# Nanobody edits against a Verrucomicrobiota disulfide bond chaperone

The target is a disulfide bond chaperone from Verrucomicrobiota, possibly a single domain of it.

Target sequence: MSDDLDKDAVPEAIEIQCYFVRERNALLVRGDFSPIYTDYYLHLMQHGIRHLPEQDLLLKDGLAALGLHLAARPWNEAIAWTLSWQDPLQNVFLTGSNRAGNLVGRLFTEDVRERDQNLFISQVSVAGREPRQSLIEAHSLDFFELAESYYTRSEQRPARYFRLGGDDFVMISAQPECDLNWLFALDEEAIREIDQRETLSLLEVRHYRFDCGCGPERIYSIIANMNEESLEAVFDGSEVIAAGCPRCGARYTITSEALEAFRREQEK

Starting nanobody, numbered sequentially like the target: DVQLVESGGGLVQPGGSLRLSCAASESLSRIYIMAWYRQGPGEQRELVAVIAVDGRTAYADSVKGRFTISRDNAKNMVYLLMSNLRPEDTAVYYCNRPWPGPWGQGTQVTVSS

Predicted complex (target, then binder):
Amino acid sequence: MSDDLDKDAVPEAIEIQCYFVRERNALLVRGDFSPIYTDYYLHLMQHGIRHLPEQDLLLKDGLAALGLHLAARPWNEAIAWTLSWQDPLQNVFLTGSNRAGNLVGRLFTEDVRERDQNLFISQVSVAGREPRQSLIEAHSLDFFELAESYYTRSEQRPARYFRLGGDDFVMISAQPECDLNWLFALDEEAIREIDQRETLSLLEVRHYRFDCGCGPERIYSIIANMNEESLEAVFDGSEVIAAGCPRCGARYTITSEALEAFRREQEK
Amino acid sequence: DVQLVESGGGLVQPGGSLRLSCAASESLSRIYIMAWYRQGPGEQRELVAVIAVDGRTAYADSVKGRFTISRDNAKNMVYLLMSNLRPEDTAVYYCNRPWPGPWGQGTQVTVSS
């Protein structure tokens, strides 16, 4: 019983280390995503979200790919990745903010827009600026291959992603004057021995956690701004509706009573 | 290379209890999350319960309040205590870390009057 009060440390945000690979002019970004995946599964179970094994793999790889990408980006960026896939029909939404140190994702199979092709969309947001958007055709459900394709086609700087076993992942991205022959010759053995084979200069360590920051107040704000006709349609005679966060899938139950209380508070 | 062996399944009447065990080949203290999955006849494999290395747990809605997952890191064991069993709990139960990897043989649980 005292052990419950002395709480073992809750896993902290993961550390993602970013290095410069000297003489090769590349960034090497690595981390152990086990704590992110732990909170991901707790989140799924808490909110009744069910995934097929391949959907889990897709979303988990997406979280790793985005997390490693974010760690190589400026501190003031927030990034959202959207995969729109047609067969089977599904969308993946992933997002993270370097200022907040957060990373979340959601997979959709219902109410998904049909399109003529598979698309990957990257949106970069910086406070006080217009969002920058890139769009490419997607040709793979292997999210690491997809992220590599995004780098080649949109960032125009190649990157390679590696799985080291378990939840350990590495991204290496080219910088100006990168030794591209070396980059494309890398294999998993070289990456496992990278600390012995190359001179790495630690640039920084960043911290990320699986955390959306959403709550029922955000859902109330969205719904409360609807006109009365739309609001009646959403409730459809019920006193209760269920709503999911579009970023992480967190499930909220909204009562008409709670919404009215929220609306009265906003009128003050 | 973690090897996981499930045991403890059997035939039980509705309302009964079973305790499933999962023996791991290496230290669980290095495994951030362990899970029980199940697969019923003609069904897809579904996640039933998870337990994090720090002791946090979560359960599928269908088993909340009836199932308890636990881990004993000293013995490299993960357990699933199932109480108040129902016919719909009939399935092969698998222990795994939630990562793409080989599945074991599982352990059959059959709930029948």
């Amino acid at each position: 019983m005292s052990d419950d009060l002395d709480k073992d440390a809750v896993p902290e945000a993961i550390e993602i280390q970013c290095y410069f690979v000297r003489e090769r002019n590349a960034l090497l970004v690595r981390g152990d995503f086990s704590p992110i995946y732990t909170d991901y599964y707790l989140h799924l179970m808490q909110h009744g979200i069910r995934h097929l094994p391949e959907q889990d793999l897709l979303l988990k790889d997406g979280l790793a790919a985005l997390g490693l990408h974010l760690a190589a980006r400026p501190w003031n960026e927030a990034i959202a990745w959207t995969l729109s896939w047609q067969d089977p029909l599904q969308n993946v939404f992933l997002t993270g903010s370097n200022r907040a140190g957060n990373l979340v994702g959601r997979l959709f199979t219902e109410d998904v827009r049909e399109r003529d092709q598979n698309l990957f969309i990257s949106q970069v947001s910086v406070a006080g600026r217009e969002p920058r958007q890139s769009l490419i055709e997607a040709h793979s459900l292997d999210f690491f291959e997809l992220a590599e394709s995004y780098y080649t086609r949109s960032e125009q700087r190649p990157a390679r992603y590696f799985r080291l076993g378990g939840d350990d992942f590495v991204m290496i991205s080219a910088q100006p004057e990168c030794d591209l022959n070396w980059l494309f010759a890398l294999d998993e053995e070289a990456i496992r021995e990278i600390d012995q084979r190359e001179t790495l200069s630690l640039l920084e360590v960043r911290h990320y956690r699986f955390d959306c920051g959403c709550g029922p107040e955000r859902i109330y704000s969205i719904i409360a701004n609807m006109n009365e006709e739309s609001l009646e349609a959403v409730f459809d005679g019920s006193e209760v509706i269920a709503a999911g966060c579009p970023r992480c899938g967190a499930r909220y139950t909204i009562t008409s009573e709670a919404l009215e209380a929220f609306r009265r508070e906003q009128e003050k | 290379d973690v090897q996981l062996v499930e045991s403890g399944g059997g035939l039980v009447q509705p309302g009964g209890s079973l305790r499933l065990s999962c023996a791991a080949s290496e230290s669980l203290s290095r495994i951030y999350i362990m899970a029980w999955y199940r697969q019923g006849p003609g069904e897809q494999r579904e996640l039933v319960a998870v337990i994090a290395v720090d002791g946090r747990t979560a359960y599928a809605d269908s088993v909340k309040g009836r199932f308890t997952i636990s881990r004993d890191n000293a013995k490299n064991m993960v357990y699933l205590l199932m109480s108040n069993l129902r016919p719909e709990d009939t399935a092969v139960y698998y222990c795994n870390r939630p990562w793409p990897g080989p599945w074991g043989q599982g352990t059959q649980v059959t709930v029948s009057s």

None of these binders has been made or tested; all structures and binding effects are computed.

## The CDR1 and CDR2 loops

Is binding gained or reduced with D to P at position 54 of the binder?

Prediction: Greatly reduced. In the starting nanobody, our working design for now, CDR2 residue D54 only grazes target A9, yet the proline candidate has no reliable pose. So light a contact does not explain the loss; proline may restrict the loop's backbone unfavorably.

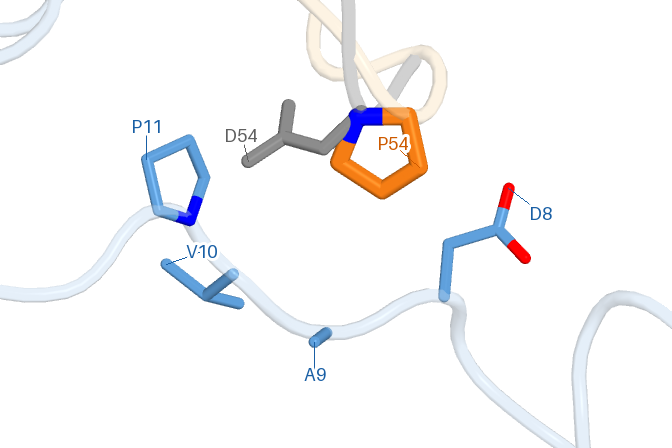
D to P at position 54, overlaid on the earlier pose near target A9 and V10, with the old side chain gray, the new one orange and target residues blue. Only one of the repeated predictions is pictured each time, with dashes for its possible hydrogen bonds; the description keeps to bonds found in a majority of the models.

How does predicted affinity change with Y to I at position 32?

Prediction: It falls sharply. Y32, in CDR1, rests against target S34 and P35, and with isoleucine the model cannot place the binder confidently. Flat rings often stack well on proline, and a branched aliphatic side chain may be a poor substitute.

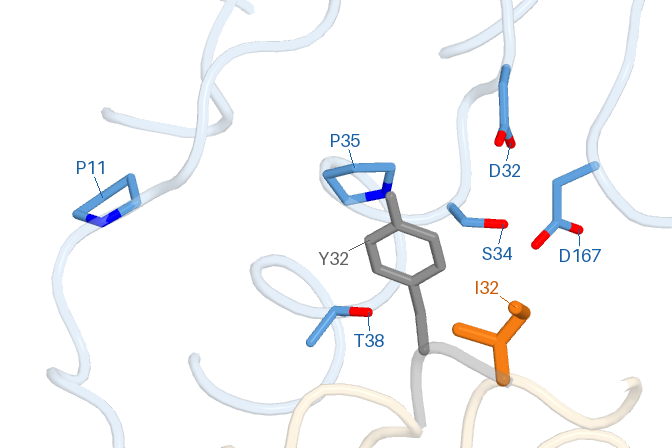
Y to I at position 32, near target S34, P35 and T38.

How would A to S at position 58 change the interaction with the target?

Prediction: It would weaken it considerably. A58, in CDR2, sits against the target's helical residues L42 and M45, while the serine candidate finds no dependable binding position. Serine is hardly larger, so the likely cost is putting a hydroxyl against nonpolar side chains.

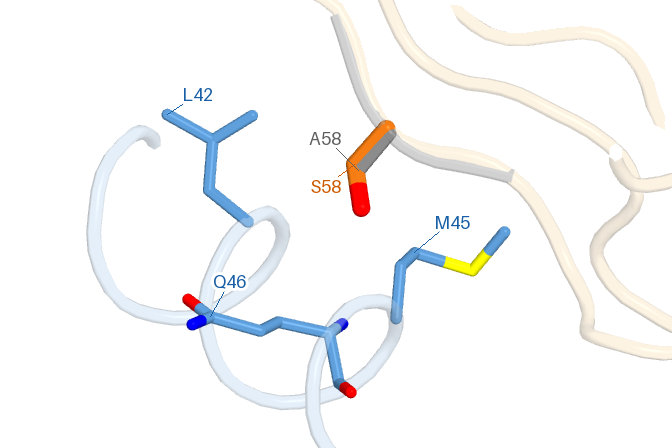
A to S at position 58, overlaid on the earlier pose beside target L42, M45 and Q46.

Can a candidate with Y to R at position 32 and I to F at position 33 out-bind the working design?

Prediction: No, it falls far short. Y32 covers target S34 and P35, and its CDR1 neighbor I33 meets target T38 and Y41. With a flexible charge at one position and a bulky ring at the other, no convincing complex emerges. Either edit could be responsible.

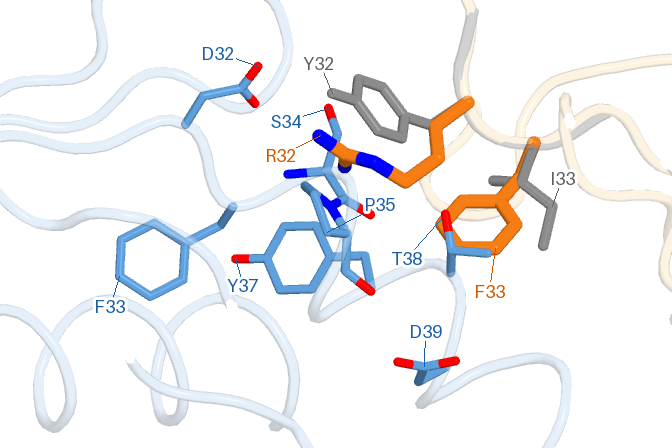
Y to R at position 32 and I to F at position 33, overlaid on the earlier pose near target S34, P35 and T38.

## Along the target's helical face

Do T to A at position 57 and P to A at position 98 leave the target more firmly bound?

Prediction: No, much less firmly. T57, in CDR2, only brushes target L42. P98, in CDR3, lies against target Y41 and hydrogen-bonds to it through the backbone. The candidate's pose is uncertain. Losing proline's ring and rigidity is a plausible cause, but the paired edits cannot establish it.

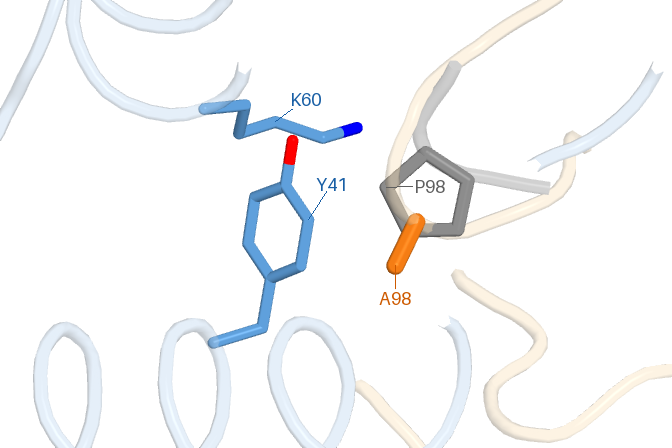
P to A at position 98, overlaid on the earlier pose near target Y41 and K60.

In which direction do V to D at position 50 and A to I at position 58 shift affinity?

Prediction: Steeply downward. In CDR2, V50 touches target M45, and A58 touches both L42 and M45. The candidate has no trustworthy pose. Aspartate brings charge to a greasy patch and isoleucine may crowd it, though their effects cannot be separated.

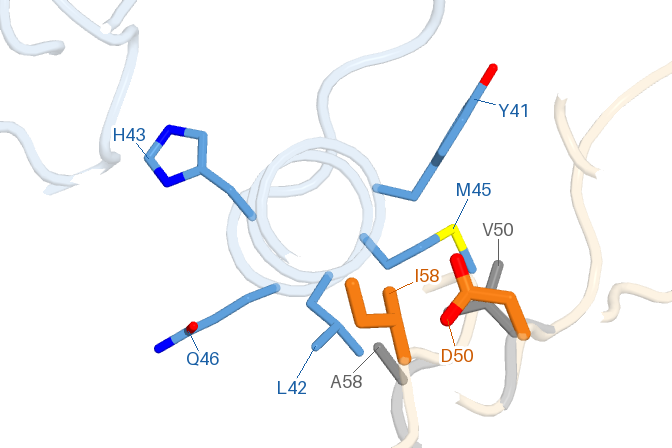
V to D at position 50 and A to I at position 58, overlaid on the earlier pose near target Y41, L42 and M45.

Is binding gained or reduced with D to Y at position 54?

Prediction: Reduced, by a wide margin. The faint contact between D54 and target A9 gives way to an unreliable pose, as it does with proline. The contacts offer no explanation, but both results would fit a CDR2 turn that depends on a small, polar aspartate for its shape.

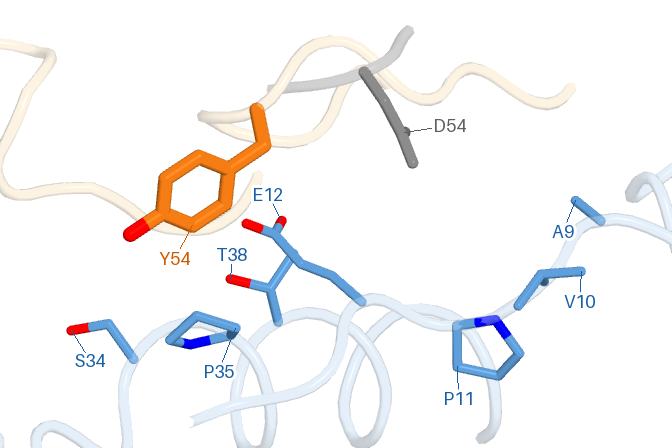
D to Y at position 54, near target A9, P11 and E12.

What happens to predicted affinity with I to W at position 33?

Prediction: It drops a long way. I33 fits against T38 and Y41 on the target helix, whereas the tryptophan candidate cannot be placed with confidence. Both side chains are hydrophobic, which suggests that size or shape is the obstacle.

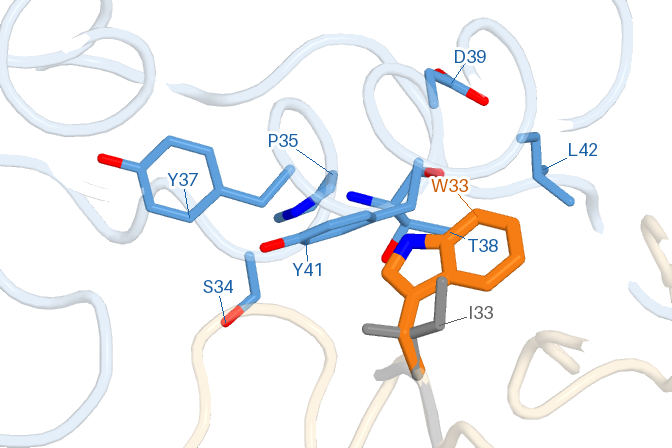
I to W at position 33, overlaid on the earlier pose near target T38, Y41 and L42.

## CDR3 and the contact around target P35

How would W to Y at position 99 change the interaction?

Prediction: It would strengthen it. W99, in CDR3, leans on target K60. Tyrosine instead lies against target P53 and makes a backbone hydrogen bond to K60. The smaller side chain may let the loop settle more comfortably. This candidate becomes the working design.

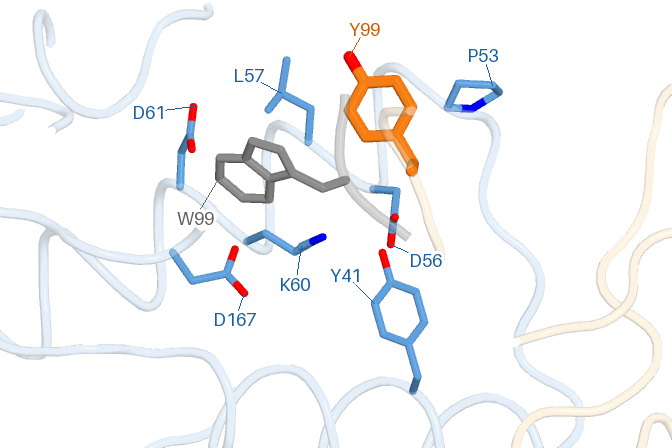
W to Y at position 99, near target P53, L57 and K60.

Can Y to E at position 32 with I to A at position 33 out-bind the new working design?

Prediction: No, it trails far behind. The original pair spans target S34, P35, T38 and Y41, and the edited pair yields no credible pose. Glutamate removes the ring and may be repelled by target E12, while alanine gives up much of isoleucine's packing surface. Neither can be singled out.

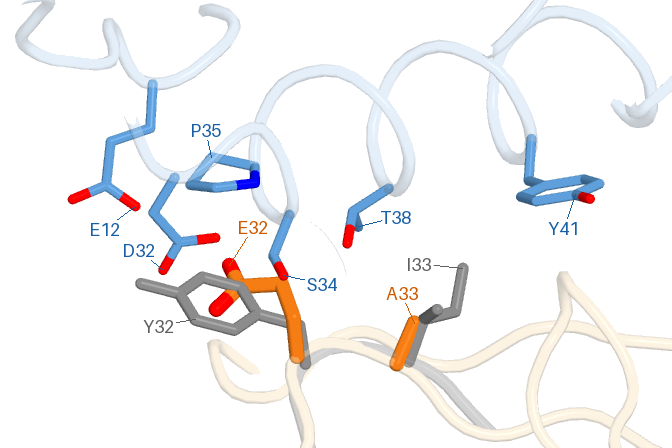
Y to E at position 32 and I to A at position 33, near target E12, P35, T38 and Y41.

Does Y to H at position 32 leave the target more firmly bound?

Prediction: Yes, more firmly. Histidine keeps tyrosine's contacts with target S34 and P35, adds packing against T38, and hydrogen-bonds to E12 and T38. A compact polar ring seems to suit this spot, although those hydrogen bonds do not recur in later models. H32 joins Y99 in the working design.

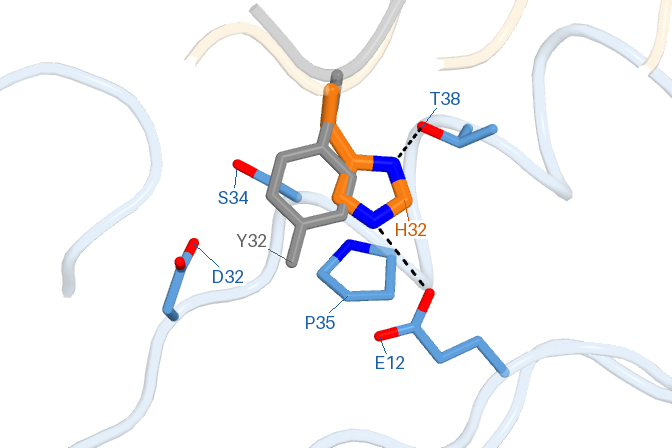
Y to H at position 32, near target E12, S34, P35 and T38.

Which way do T to A at position 57 and Y to K at position 99 shift affinity?

Prediction: Upward. Binder position 57 just skims target L42 before and after. Y99, which now rests on target P53 and L57, becomes a lysine with no lasting target contact. The contacts do not explain the gain, and neither edit can claim it alone. Both enter the working design. Since A57 is tolerated here, the earlier loss with alanines at 57 and 98 more likely reflects the missing proline.

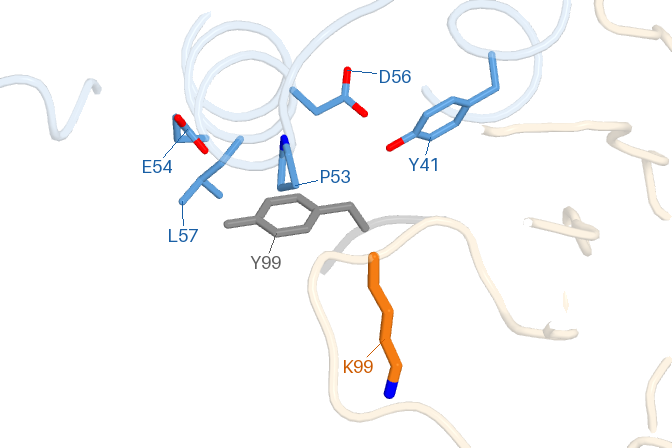
Y to K at position 99, near target P53, E54, D56 and L57.

Is binding gained or reduced with H to R at position 32?

Prediction: Reduced. Arginine preserves histidine's contacts with target S34 and P35 and forms a salt bridge with E12, in a target loop. An exposed salt bridge may not repay the cost of immobilizing a long side chain and giving up the ring. The working design keeps H32.

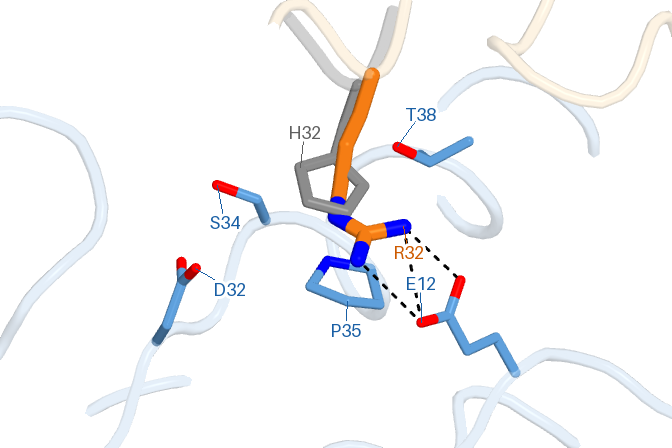
H to R at position 32, near target E12, S34 and P35.

How does predicted affinity respond to H to R at position 32 together with A to T at position 57?

Prediction: It falls. R32 again pairs with target E12 and touches S34 and P35, while threonine, like alanine, hardly reaches target L42. Arginine alone already lowers predicted affinity, and restoring threonine does not make up the deficit.

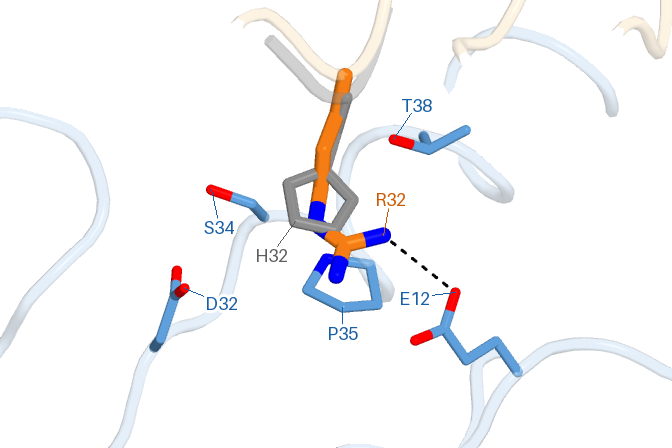
H to R at position 32, shown with target E12, P35 and T38.

## The target helix from S34 to M45

How would R to L at position 56 change the interaction?

Prediction: It would weaken it greatly. R56, in CDR2, forms a salt bridge with target D39 and lies along L42. With leucine, the pose becomes unreliable. Leucine could supply nonpolar contact but cannot pair with aspartate, so the charge probably matters here.

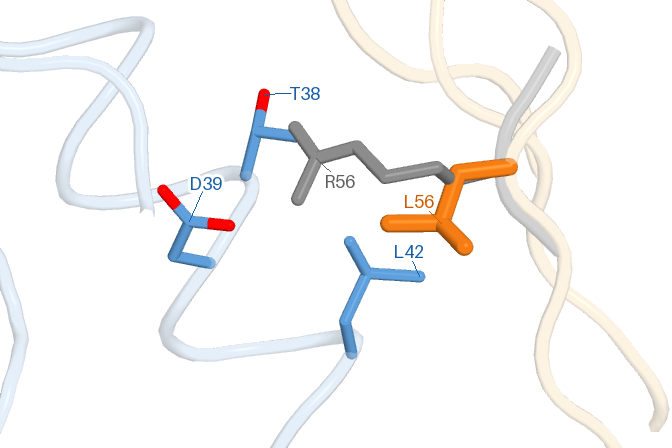
R to L at position 56, overlaid on the earlier pose near target T38, D39 and L42.

Can H to V at position 32 out-bind the working design?

Prediction: No, it falls well short. Histidine sits on target S34 and P35, while valine leaves the binder without a dependable placement. This echoes isoleucine: branched aliphatic side chains appear to lack the flat face or polar end that tyrosine, histidine and even arginine offer.

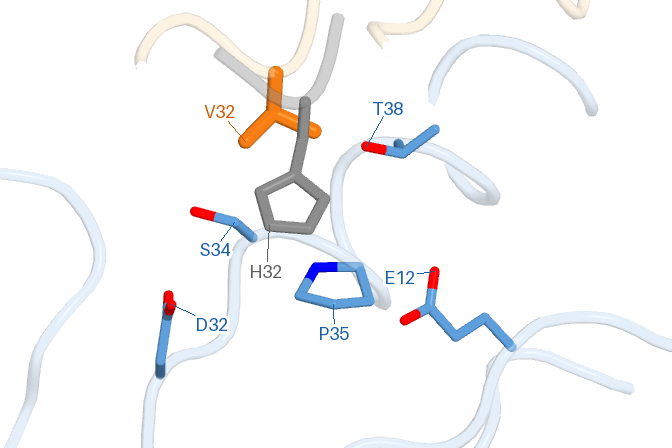
H to V at position 32, near target S34, P35 and T38.

Does V to I at position 50 leave the target more firmly bound?

Prediction: No, far less firmly. V50 touches target L42 and M45, and isoleucine reaches Y41 as well. Elsewhere, binder framework residue D61 loses its salt bridge with target R251, and binder K64 loses its presumably unfavorable approach to that same arginine. The extra methylene may nudge the binder out of position, outweighing the added contact.

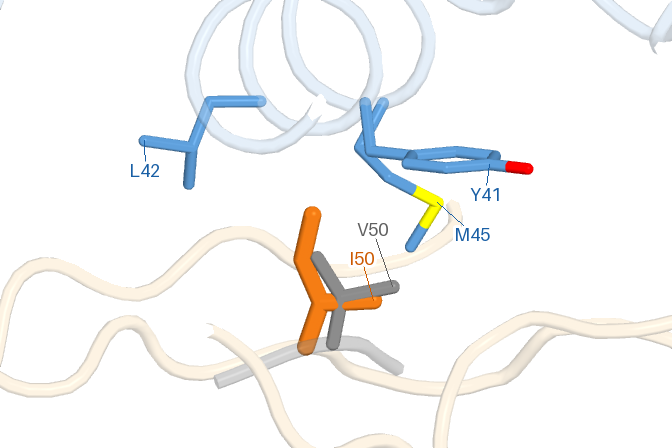
V to I at position 50, beside target Y41, L42 and M45.

## What the target wants from a binder

The best design carries Y to H at position 32, T to A at position 57 and W to K at position 99, the last by way of tyrosine. Its modelled interface is confident, and its predicted binding is far better than the starting nanobody's.

Final sequence: DVQLVESGGGLVQPGGSLRLSCAASESLSRIHIMAWYRQGPGEQRELVAVIAVDGRAAYADSVKGRFTISRDNAKNMVYLLMSNLRPEDTAVYYCNRPKPGPWGQGTQVTVSS

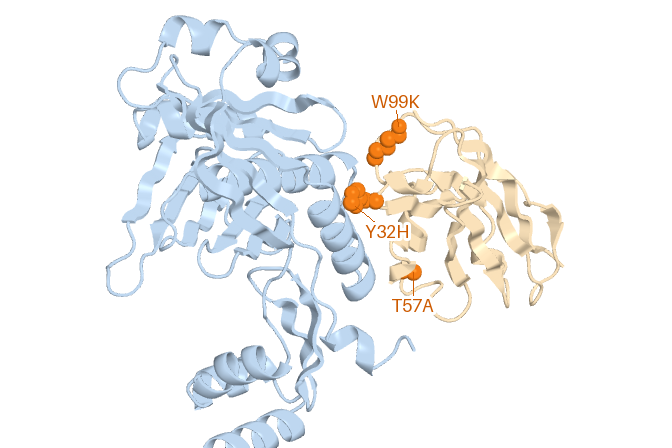
The final complex, with the target pale blue, the binder pale orange and side chains that differ from the start as orange spheres.

The predictions favor a close fit along the target helix from S34 to M45. Binder position 32 does best with a polar ring, preferably histidine, against target S34 and P35. Binder I33 supplies a medium-sized hydrophobe for target T38 and Y41, and P98 also rests on Y41. Small, nonpolar V50 and A58 cover target L42 and M45, with framework L47 alongside M45.

Around this core, the models favor keeping binder R56 paired with target D39 and, less directly, binder D61 with target R251. Binder D54 is worth retaining despite its minimal contact. Alanine at 57 and lysine at 99 are favored as a pair, and position 99 appears not to need a steady contact; the neighboring binder P100 meets target P53.

The predictions disfavor branched aliphatics or arginine at binder position 32, extra bulk at 33 or 50, a hydroxyl at 58, proline or tyrosine at 54, and leucine at 56. An added contact or salt bridge does not by itself improve predicted binding.